Designing a minibinder against a tetratricopeptide repeat protein

The target is a tetratricopeptide repeat protein from Enterobacteriaceae.

Target sequence: MTSLKTSIKTITYLSDIGCLEIQGASLDYQAAFEWFTKAAECNDATAWYNLAIMYHYGEGRPVDLRQALDLYRKVQSSGTRDVSQEIRETEDLL

Starting binder: SSSSASSERARELLRDLLLALKNLFKKGVDVDVIKDMVESFAKQVSGSPELTEITHKLLDVLDEPDPDSDEVIELFEKLMDIIDSQ

This is the structural model for those sequences.
């Protein structure tokens, strides 16, 4: 008989979405989404960028590439950050 | 050090939230809106005594009838510096 050394606990899912840790702080992706949603309502371009990333990769919410693209276009128009590559990648996936 | 991609992303999110709040404050967004968002930030960093201490000072300054703009900006920048020094 072979000895199997198995640890099911090492299986990592893509769903590491619940919490992030930084210096004893715990960041909830859904809370982060709500924060940036509020800031985006006040026309903050940093908030548009982070919401676009969150929609693009499913951070704190399901992936929504149409919303990500719309937000990336707002960021690009604001001139605060060049997101032309992100726009192209998102367009190619749609 | 075993810093993961998730830890770096958390740092970026917290830093960008503080940057967004600082920019909204500088634009003259209603201070009550700024306070509400800082209170939400405080809940997320409640496990960090260093971040919590500075955040409470920021809330105290924002509670003043005529908050000192230079002090508010300095406290936001101090919080971002603490996060960036990770």
């Amino acid at each position: 008989m072979t000895s199997l050394k198995t640890s099911i606990k090492t299986i990592t899912y893509l769903s590491d979405i619940g919490c992030l840790e930084i210096q004893g702080a715990s960041l909830d992706y859904q809370a982060a989404f709500e924060w940036f949603t509020k800031a985006a309502e006040c026309n903050d371009a940093t908030a548009w960028y982070n919401l676009a990333i969150m929609y693009h990769y499913g951070e704190g919410r399901p992936v929504d590439l149409r919303q990500a693209l719309d937000l990336y276009r707002k960021v690009q128009s604001s001139g605060t950050r060049d997101v032309s590559q992100e726009i192209r990648e998102t367009e190619d996936l749609l | 050090s075993s810093s993961s991609a998730s830890s770096e992303r958390a740092r970026e999110l917290l830093r960008d939230l503080l940057l967004a709040l600082k920019n909204l404050f500088k634009k003259g967004v209603d201070v009550d809106v700024i306070k509400d968002m800082v209170e939400s930030f405080a809940k997320q960093v409640s496990g960090s005594p260093e971040l919590t201490e500075i955040t409470h000072k920021l809330l105290d300054v924002l509670d003043e009838p005529d908050p000192d703009s230079d002090e508010v900006i300095e406290l936001f920048e101090k919080l971002m510096d603490i996060i960036d020094s990770q």

All structures and outcomes here are computational predictions, untested by experiment.

1. The first candidate has glutamate in place of Arg9, alanine in place of Ser40 and tyrosine in place of Phe41. Arg9, on the binder's first helix, meets target Tyr29, hydrogen-bonds to Asn50 and forms a salt bridge with Glu59. On the second helix, Ser40 hydrogen-bonds to target Trp35, which Phe41 grazes. The candidate ranks far lower than the start, which remains the incumbent. Glu9 bonds to target Tyr29 but sits near Glu59, so charge repulsion and the lost serine bond probably both hurt.

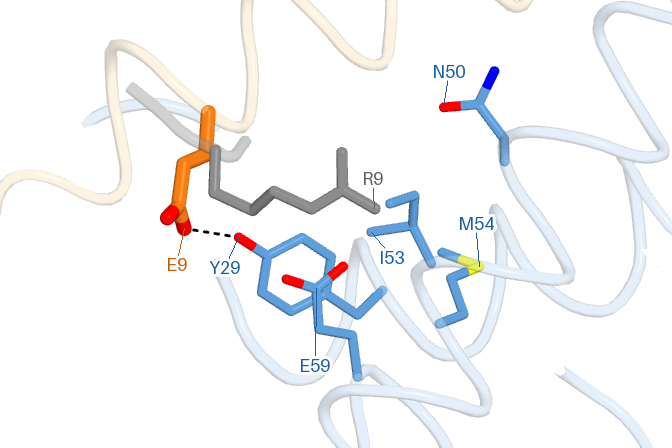
Glutamate in place of Arg9, with the old side chain gray, the new one orange and target residues, including Tyr29, Asn50 and Glu59, blue. Here and below, any dashes link polar atoms that lie close in one sampled model; the text counts only contacts that most of the models share.

2. Next come leucine in place of Ser6 and lysine in place of Arg11, first-helix positions without lasting target contacts. The ranking is essentially unchanged. Neither new residue engages the target either.

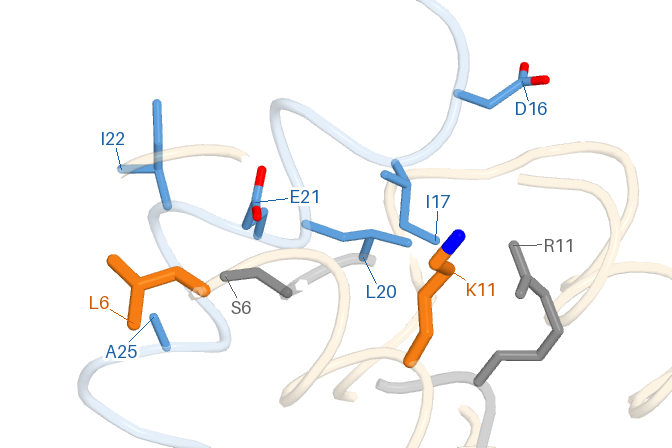
Leucine and lysine in place of Ser6 and Arg11, with target Ile17, Leu20 and Glu21.

3. Serine goes in place of Lys27, tryptophan in place of Phe41 and leucine in place of loop residue Gly47. Lys27 bonds to the target backbone at Asn43; the others touch little or nothing. This candidate is inferior by the score. The binder shifts and its Trp41 only brushes target Trp35, so the lysine's lost bond may go uncompensated.

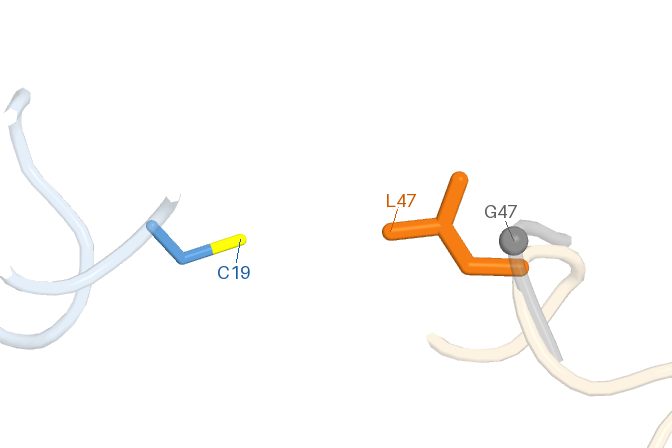
Leucine in place of Gly47, with target Cys19 and the old binder superposed on the new pose.

4. This candidate puts glutamine in place of Leu13, arginine in place of Asp16, alanine in place of Leu24 and isoleucine in place of Met37. Leu13 and Asp16 lie against target Phe36, with Asp16 also bonding to target Asn50, while Leu24 and Met37 share target Ala39. It is expected to be a much weaker binder. No reliable placement emerges, so blaming the reduced hydrophobic surface or reversed charge is conjecture.

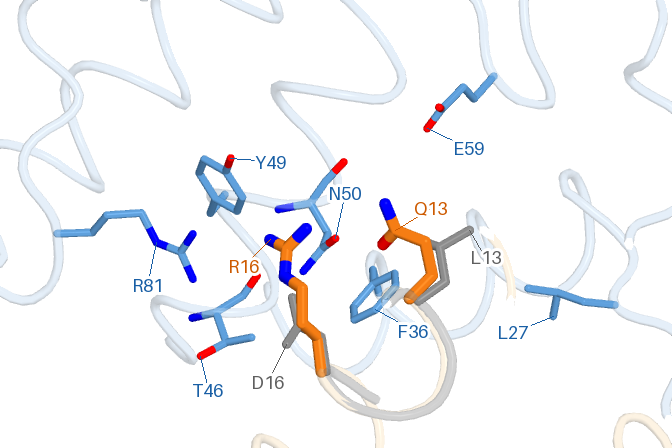
Glutamine and arginine in place of Leu13 and Asp16, overlaid on the earlier pose beside target Phe36, Thr46 and Asn50.

5. Here we have leucine in place of Ser3, which is clear of the target, and alanine in place of Leu17, which rests against target Trp35 and Phe36. The candidate ranks higher and becomes the incumbent. Ala17 retains both aromatic partners, and binder Ala20 and Leu21 now reach target Trp35, although binder Ser40 loses its bond there. Leu3 makes no steady contact, so the likelier explanation is that a smaller residue at 17 lets the helix settle differently against the rings.

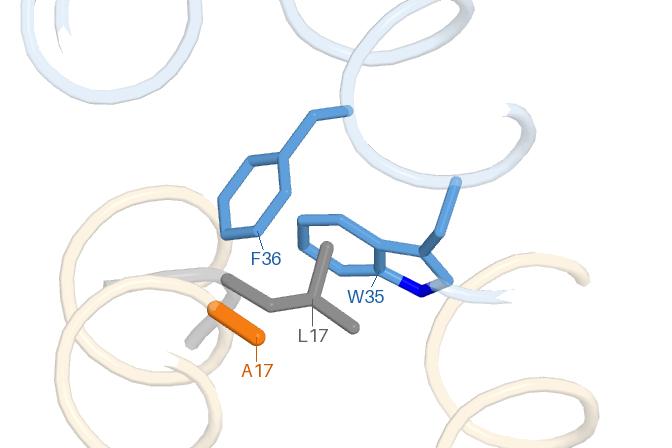
Alanine in place of Leu17, beside target Trp35 and Phe36.

6. The edits are tyrosine in place of Asp16 and lysine in place of Gln44. Asp16 nestles among target Phe36, Thr46 and Asn50; Gln44, on the second helix, bonds to the target backbone at Ser26 and Asp28. The result is far inferior by the score. Tyr16 still touches target Phe36 and Asn50, and Lys44 meets target Leu27 and Ala31, but both positions lose their hydrogen bonds, a plausible cost.

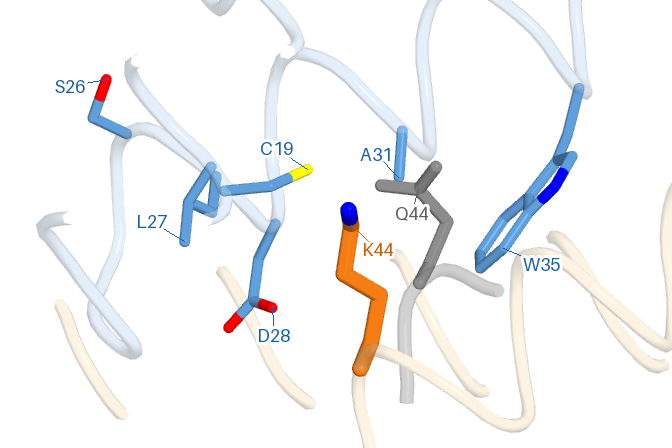
Lysine in place of Gln44, with target Ser26, Leu27, Asp28 and Ala31.

7. Asparagine comes in place of Arg9, tyrosine in place of Leu13, and phenylalanine in place of both Leu24 and Gln44. On the target, the originals respectively engage Glu59, the Leu27–Tyr29–Phe36–Met54 patch, Ala39 with Cys42, and the backbone around Asp28. Predicted binding is much weaker. All the new rings find contacts in a shifted pose, but Asn9 scarcely reaches target Glu59. Added bulk apparently cannot replace the salt bridge, and may itself fit poorly.

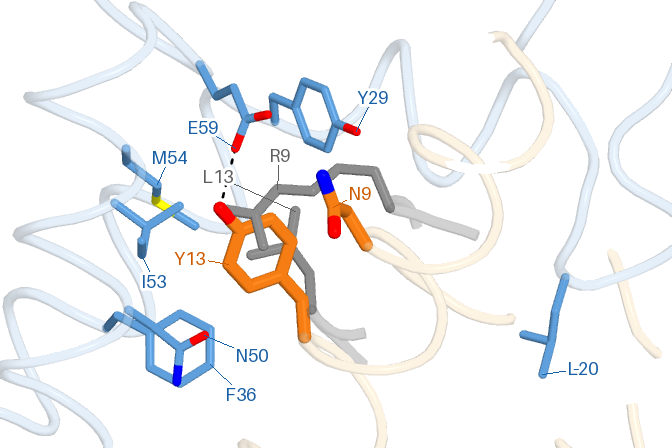
Tyrosine and asparagine in place of Leu13 and Arg9, with target Tyr29, Phe36, Met54 and Glu59.

8. Now asparagine stands in place of Ser2, glutamate in place of Ala10 and isoleucine in place of Leu13. Ser2 is free, Ala10 touches target Leu20, and Leu13 occupies the hydrophobic patch. Superior by the score, this becomes the incumbent. Ile13 keeps the patch, Glu10 lies along target Leu27 and bonds to Tyr29, and binder Ser40 regains its bond to target Trp35. The new bonds or isoleucine's branched shape could be responsible; their effects cannot be separated.

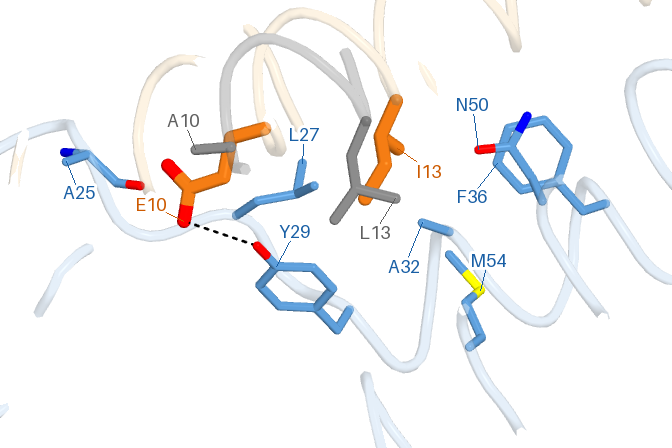
Isoleucine and glutamate in place of Leu13 and Ala10, with target Leu27, Tyr29, Phe36 and Met54.

9. Phenylalanine goes in place of both Ile13, in that patch, and Leu14, which touches target Leu27 and Trp35. The candidate ranks much lower. Phe13 extends to target Glu59, Phe14 disengages, and binder Arg9 loses its bond to target Asn50. The rings seem too bulky to preserve the surrounding fit.

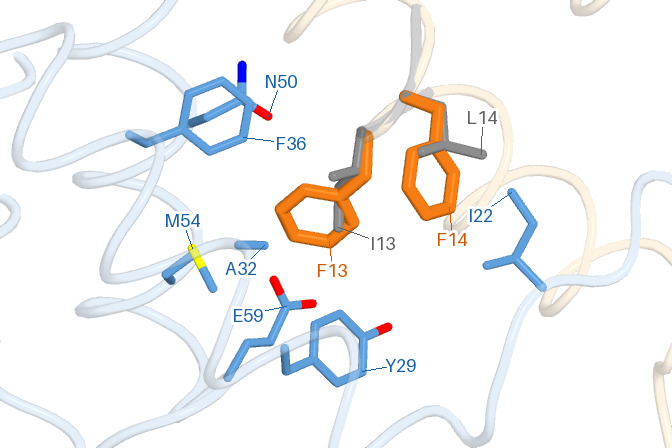
Phenylalanines in place of Ile13 and Leu14, with target Tyr29, Phe36 and Glu59 and the old binder superposed on the new pose.

10. This candidate carries glutamate in place of Arg9, threonine in place of Glu10 and tryptophan in place of Met37. Their respective target partners are Asn50, Ile53 and Glu59; Leu27 and Tyr29; and Trp35 and Lys38. A far weaker binder is expected. Thr10 keeps only target Leu27 and Trp37 only target Trp35, while Glu9 again faces the target's Glu59, suggesting repulsion.

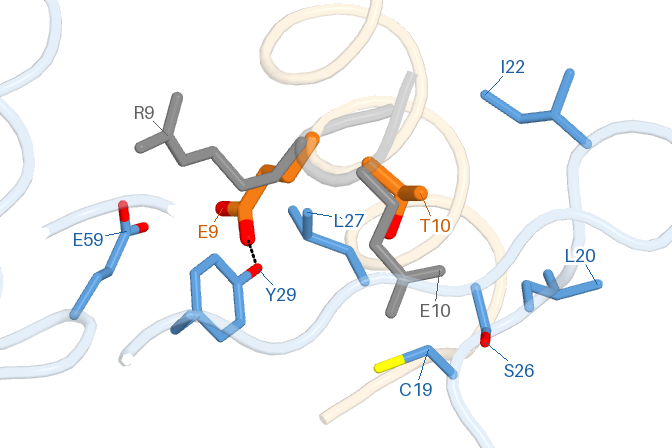
Glutamate and threonine in place of Arg9 and Glu10, with target Leu27, Tyr29 and Glu59 and the old binder superposed on the new pose.

11. Serine appears in place of both Ala20 and Pro49, methionine in place of Leu24 and arginine in place of Thr52. Ala20 skims target Ala39 and Asp44, Leu24 covers target Ala39 and Cys42, and the third-helix pair lies outside the interface. This is expected to be a stronger binder and takes over as incumbent. Met24 keeps leucine's partners, and Ser20 hydrogen-bonds to target Asp44. Pairing a hydroxyl with that loop carboxylate is the likeliest benefit, though it is not tested alone.

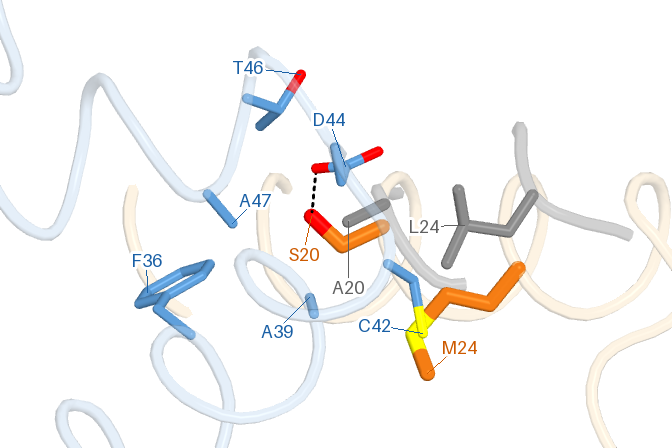
Methionine and serine in place of Leu24 and Ala20, with target Ala39, Cys42 and Asp44.

12. The edits are methionine in place of Arg9, valine in place of Glu10, threonine in place of Asp16 and tyrosine in place of Val29. Arg9 and Asp16 both bond to target Asn50, Glu10 touches target Leu27, and loop residue Val29 meets target Cys42. The candidate ranks far lower. Its pose is too uncertain to interpret, but replacing both partners of Asn50 is a reasonable suspect.

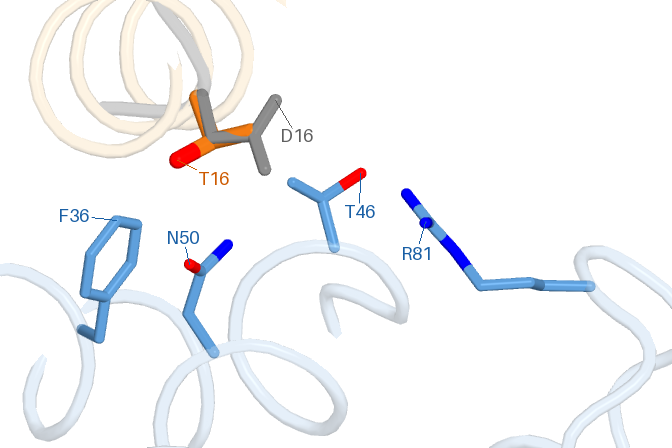
Threonine in place of Asp16, overlaid on the earlier pose beside target Phe36, Thr46 and Asn50.

13. Valine goes in place of both Gln44 and Ile54, and glycine in place of Phe76. Only Gln44 reaches the target, at Leu27, Trp35 and the Asp28 backbone. Binding is expected to be weaker. Val44 meets target Ala31, Ala32 and Trp35 as the pose moves. Glycine might also destabilize the binder's fourth helix, which the contacts cannot establish.

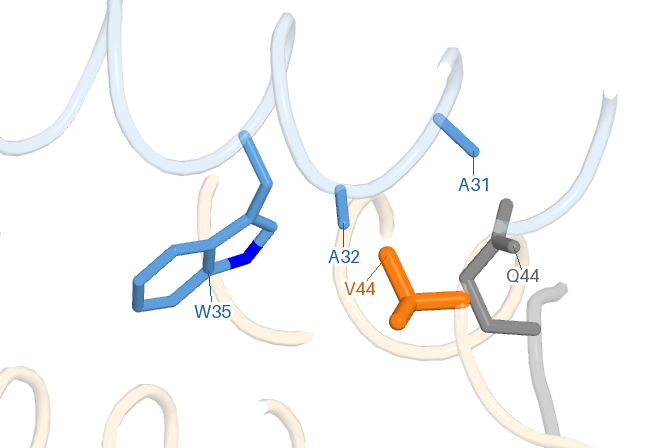
Valine in place of Gln44, with target Ala31, Ala32 and Trp35 and the old binder superposed on the new pose.

14. Here tryptophan is in place of Arg9, the salt-bridge partner of target Glu59, and phenylalanine in place of Glu12, which grazes target Tyr49 and Arg81. By the score, this is greatly inferior. Phe12 finds no partner, while Trp9 lies against target Tyr29 and Ile53 and hydrogen-bonds to Glu59. A neutral donor seems a poor substitute for arginine's charged group.

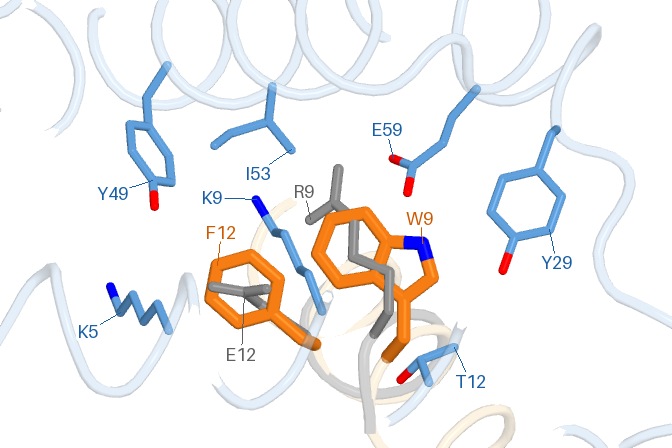
Tryptophan and phenylalanine in place of Arg9 and Glu12, with target Tyr29, Ile53 and Glu59 and the old binder superposed on the new pose.

15. Next are lysine in place of Arg9, glutamate in place of Asp16 and asparagine in place of Ser20. The first two originals bond to target Asn50, the serine to target Asp44. The candidate ranks much lower, with no dependable pose. Since the charges are preserved, side-chain length and hydrogen-bond geometry probably matter at one or more of these positions.

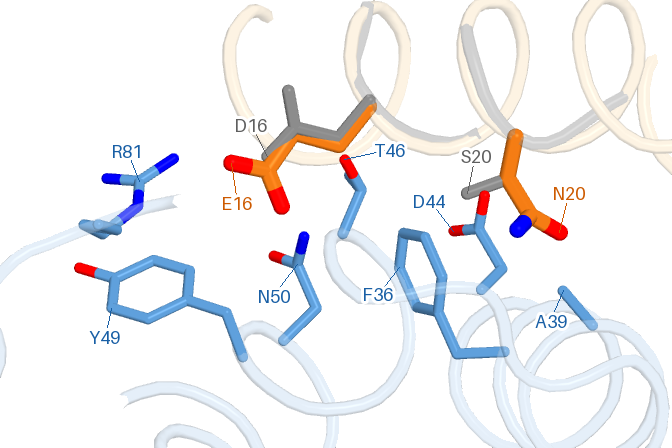
Glutamate and asparagine in place of Asp16 and Ser20, overlaid on the earlier pose beside target Phe36, Asp44 and Asn50.

16. Glutamate comes in place of Ser7, which has no steady partner, and glutamine in place of Asn23, which just reaches target Asp44. The candidate is about level with the incumbent. Both new residues remain similarly peripheral, presumably explaining the tolerance.

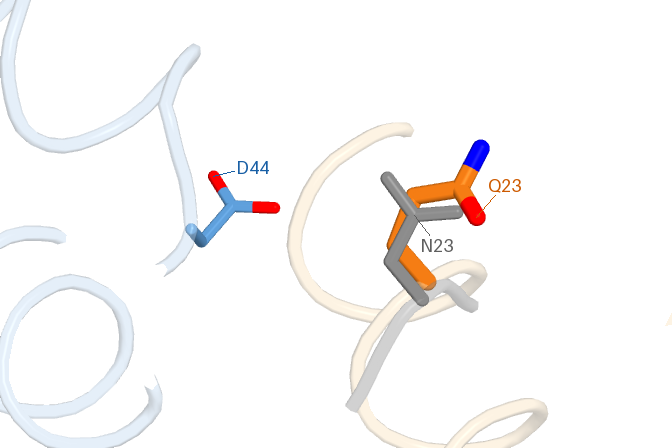
Glutamine in place of Asn23, beside target Asp44.

17. This candidate has aspartate in place of Ser6, glycine in place of Glu10 and leucine in place of Asp16. On the target, the originals respectively brush Tyr29, touch Leu27 and bond to Asn50. It ranks lower. Leu16 fits among target Phe36, Thr46, Tyr49 and Asn50 without the hydrogen bond, and binder Asp6 and Gly10 make no lasting contact. The missing bond and glycine's poor helix propensity could both contribute.

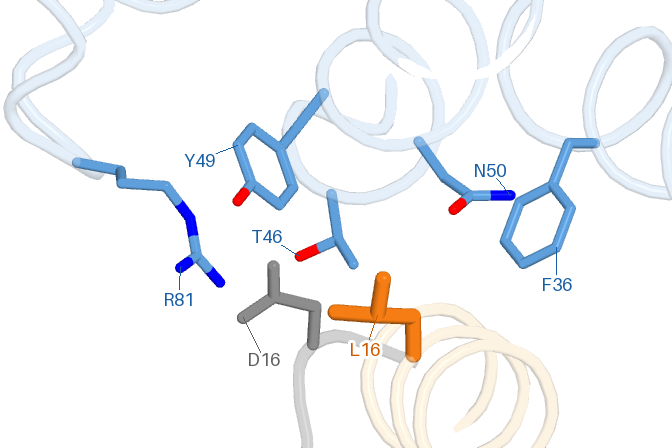
Leucine in place of Asp16, with target Phe36, Thr46, Tyr49 and Asn50.

18. Isoleucine goes in place of Arg9, which spans target Asn50, Ile53 and Glu59, and glutamine in place of Glu10, which meets target Leu27. The expectation is a much weaker binder. Gln10 stays by target Leu27, but Ile9 moves to target Ile8 and Lys9, suggesting that arginine helps hold the helix in position.

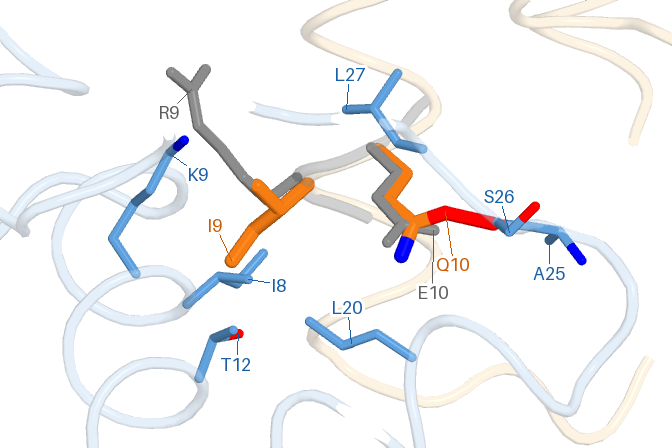
Isoleucine and glutamine in place of Arg9 and Glu10, with target Ile8, Lys9 and Leu27 and the old binder superposed on the new pose.

19. The edits are methionine in place of Leu21, leucine in place of Val33, asparagine in place of Gln44 and glutamate in place of Asp70. Only Gln44 steadily engages the target, at Leu27, Asp28 and Trp35. The ranking hardly moves, and the incumbent stays. Met21 and Asn44 touch target Trp35, and Leu33 reaches target Lys38. Either the added contacts offset the lost Asp28 bond, or that bond matters little.

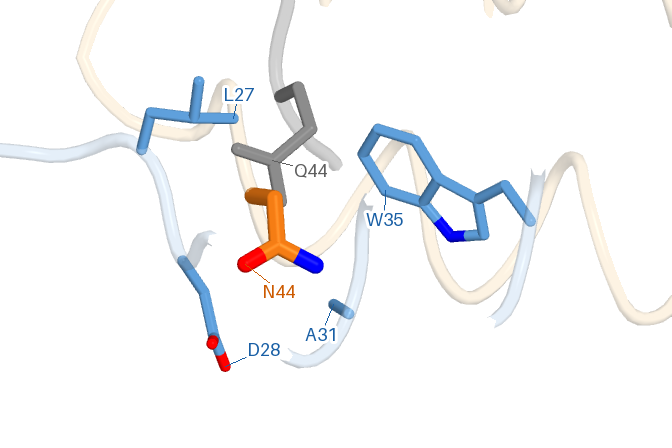
Asparagine in place of Gln44, with target Leu27, Asp28 and Trp35.

The best design is candidate 11, which inherits the edits of candidates 5 and 8. It ranks far higher than the start, and its interface is confidently predicted.

Final binder: SNLSASSEREREILRDALLSLKNMFKKGVDVDVIKDMVESFAKQVSGSSELREITHKLLDVLDEPDPDSDEVIELFEKLMDIIDSQ

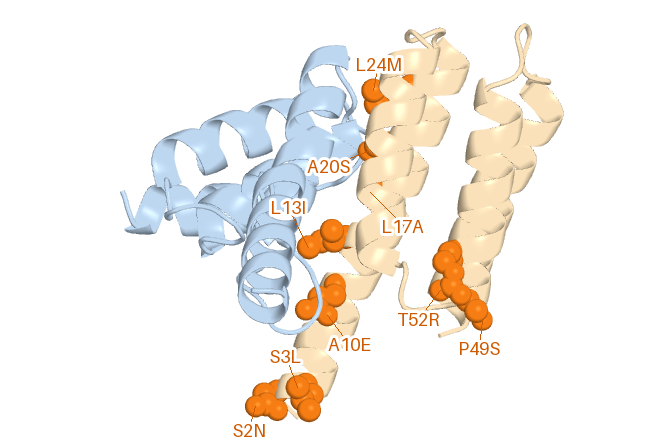
The final complex, with the target pale blue, the binder pale orange and side chains that differ from the start as orange spheres.

The predictions favor a helix that combines precise polar contacts with modestly sized hydrophobic side chains. Binder Arg9 pairs with target Glu59, and binder Arg9 and Asp16 both bond to target Asn50. Every candidate altering either binder residue ranks lower, though always with other edits present. A small hydroxyl at binder position 20 suits target Asp44.

Against the target's Leu27, Tyr29, Trp35, Phe36 and Met54, the preferred binder residues are aliphatic: isoleucine at 13, leucine at 14 and alanine at 17, with Glu10 at the edge. Binder Met24 and Val29 cover target Cys42, whose backbone accepts a bond from binder Lys27. From the second helix, Met37, Ser40, Phe41 and Gln44 surround target Trp35, the serine supplying a hydrogen bond.

The predictions argue against negative charge at binder position 9, aromatic bulk at 13 and 14, and assuming that a matching charge can stand in for Arg9 or Asp16. Peripheral binder positions such as 6, 7, 11 and 23 appear to leave more freedom.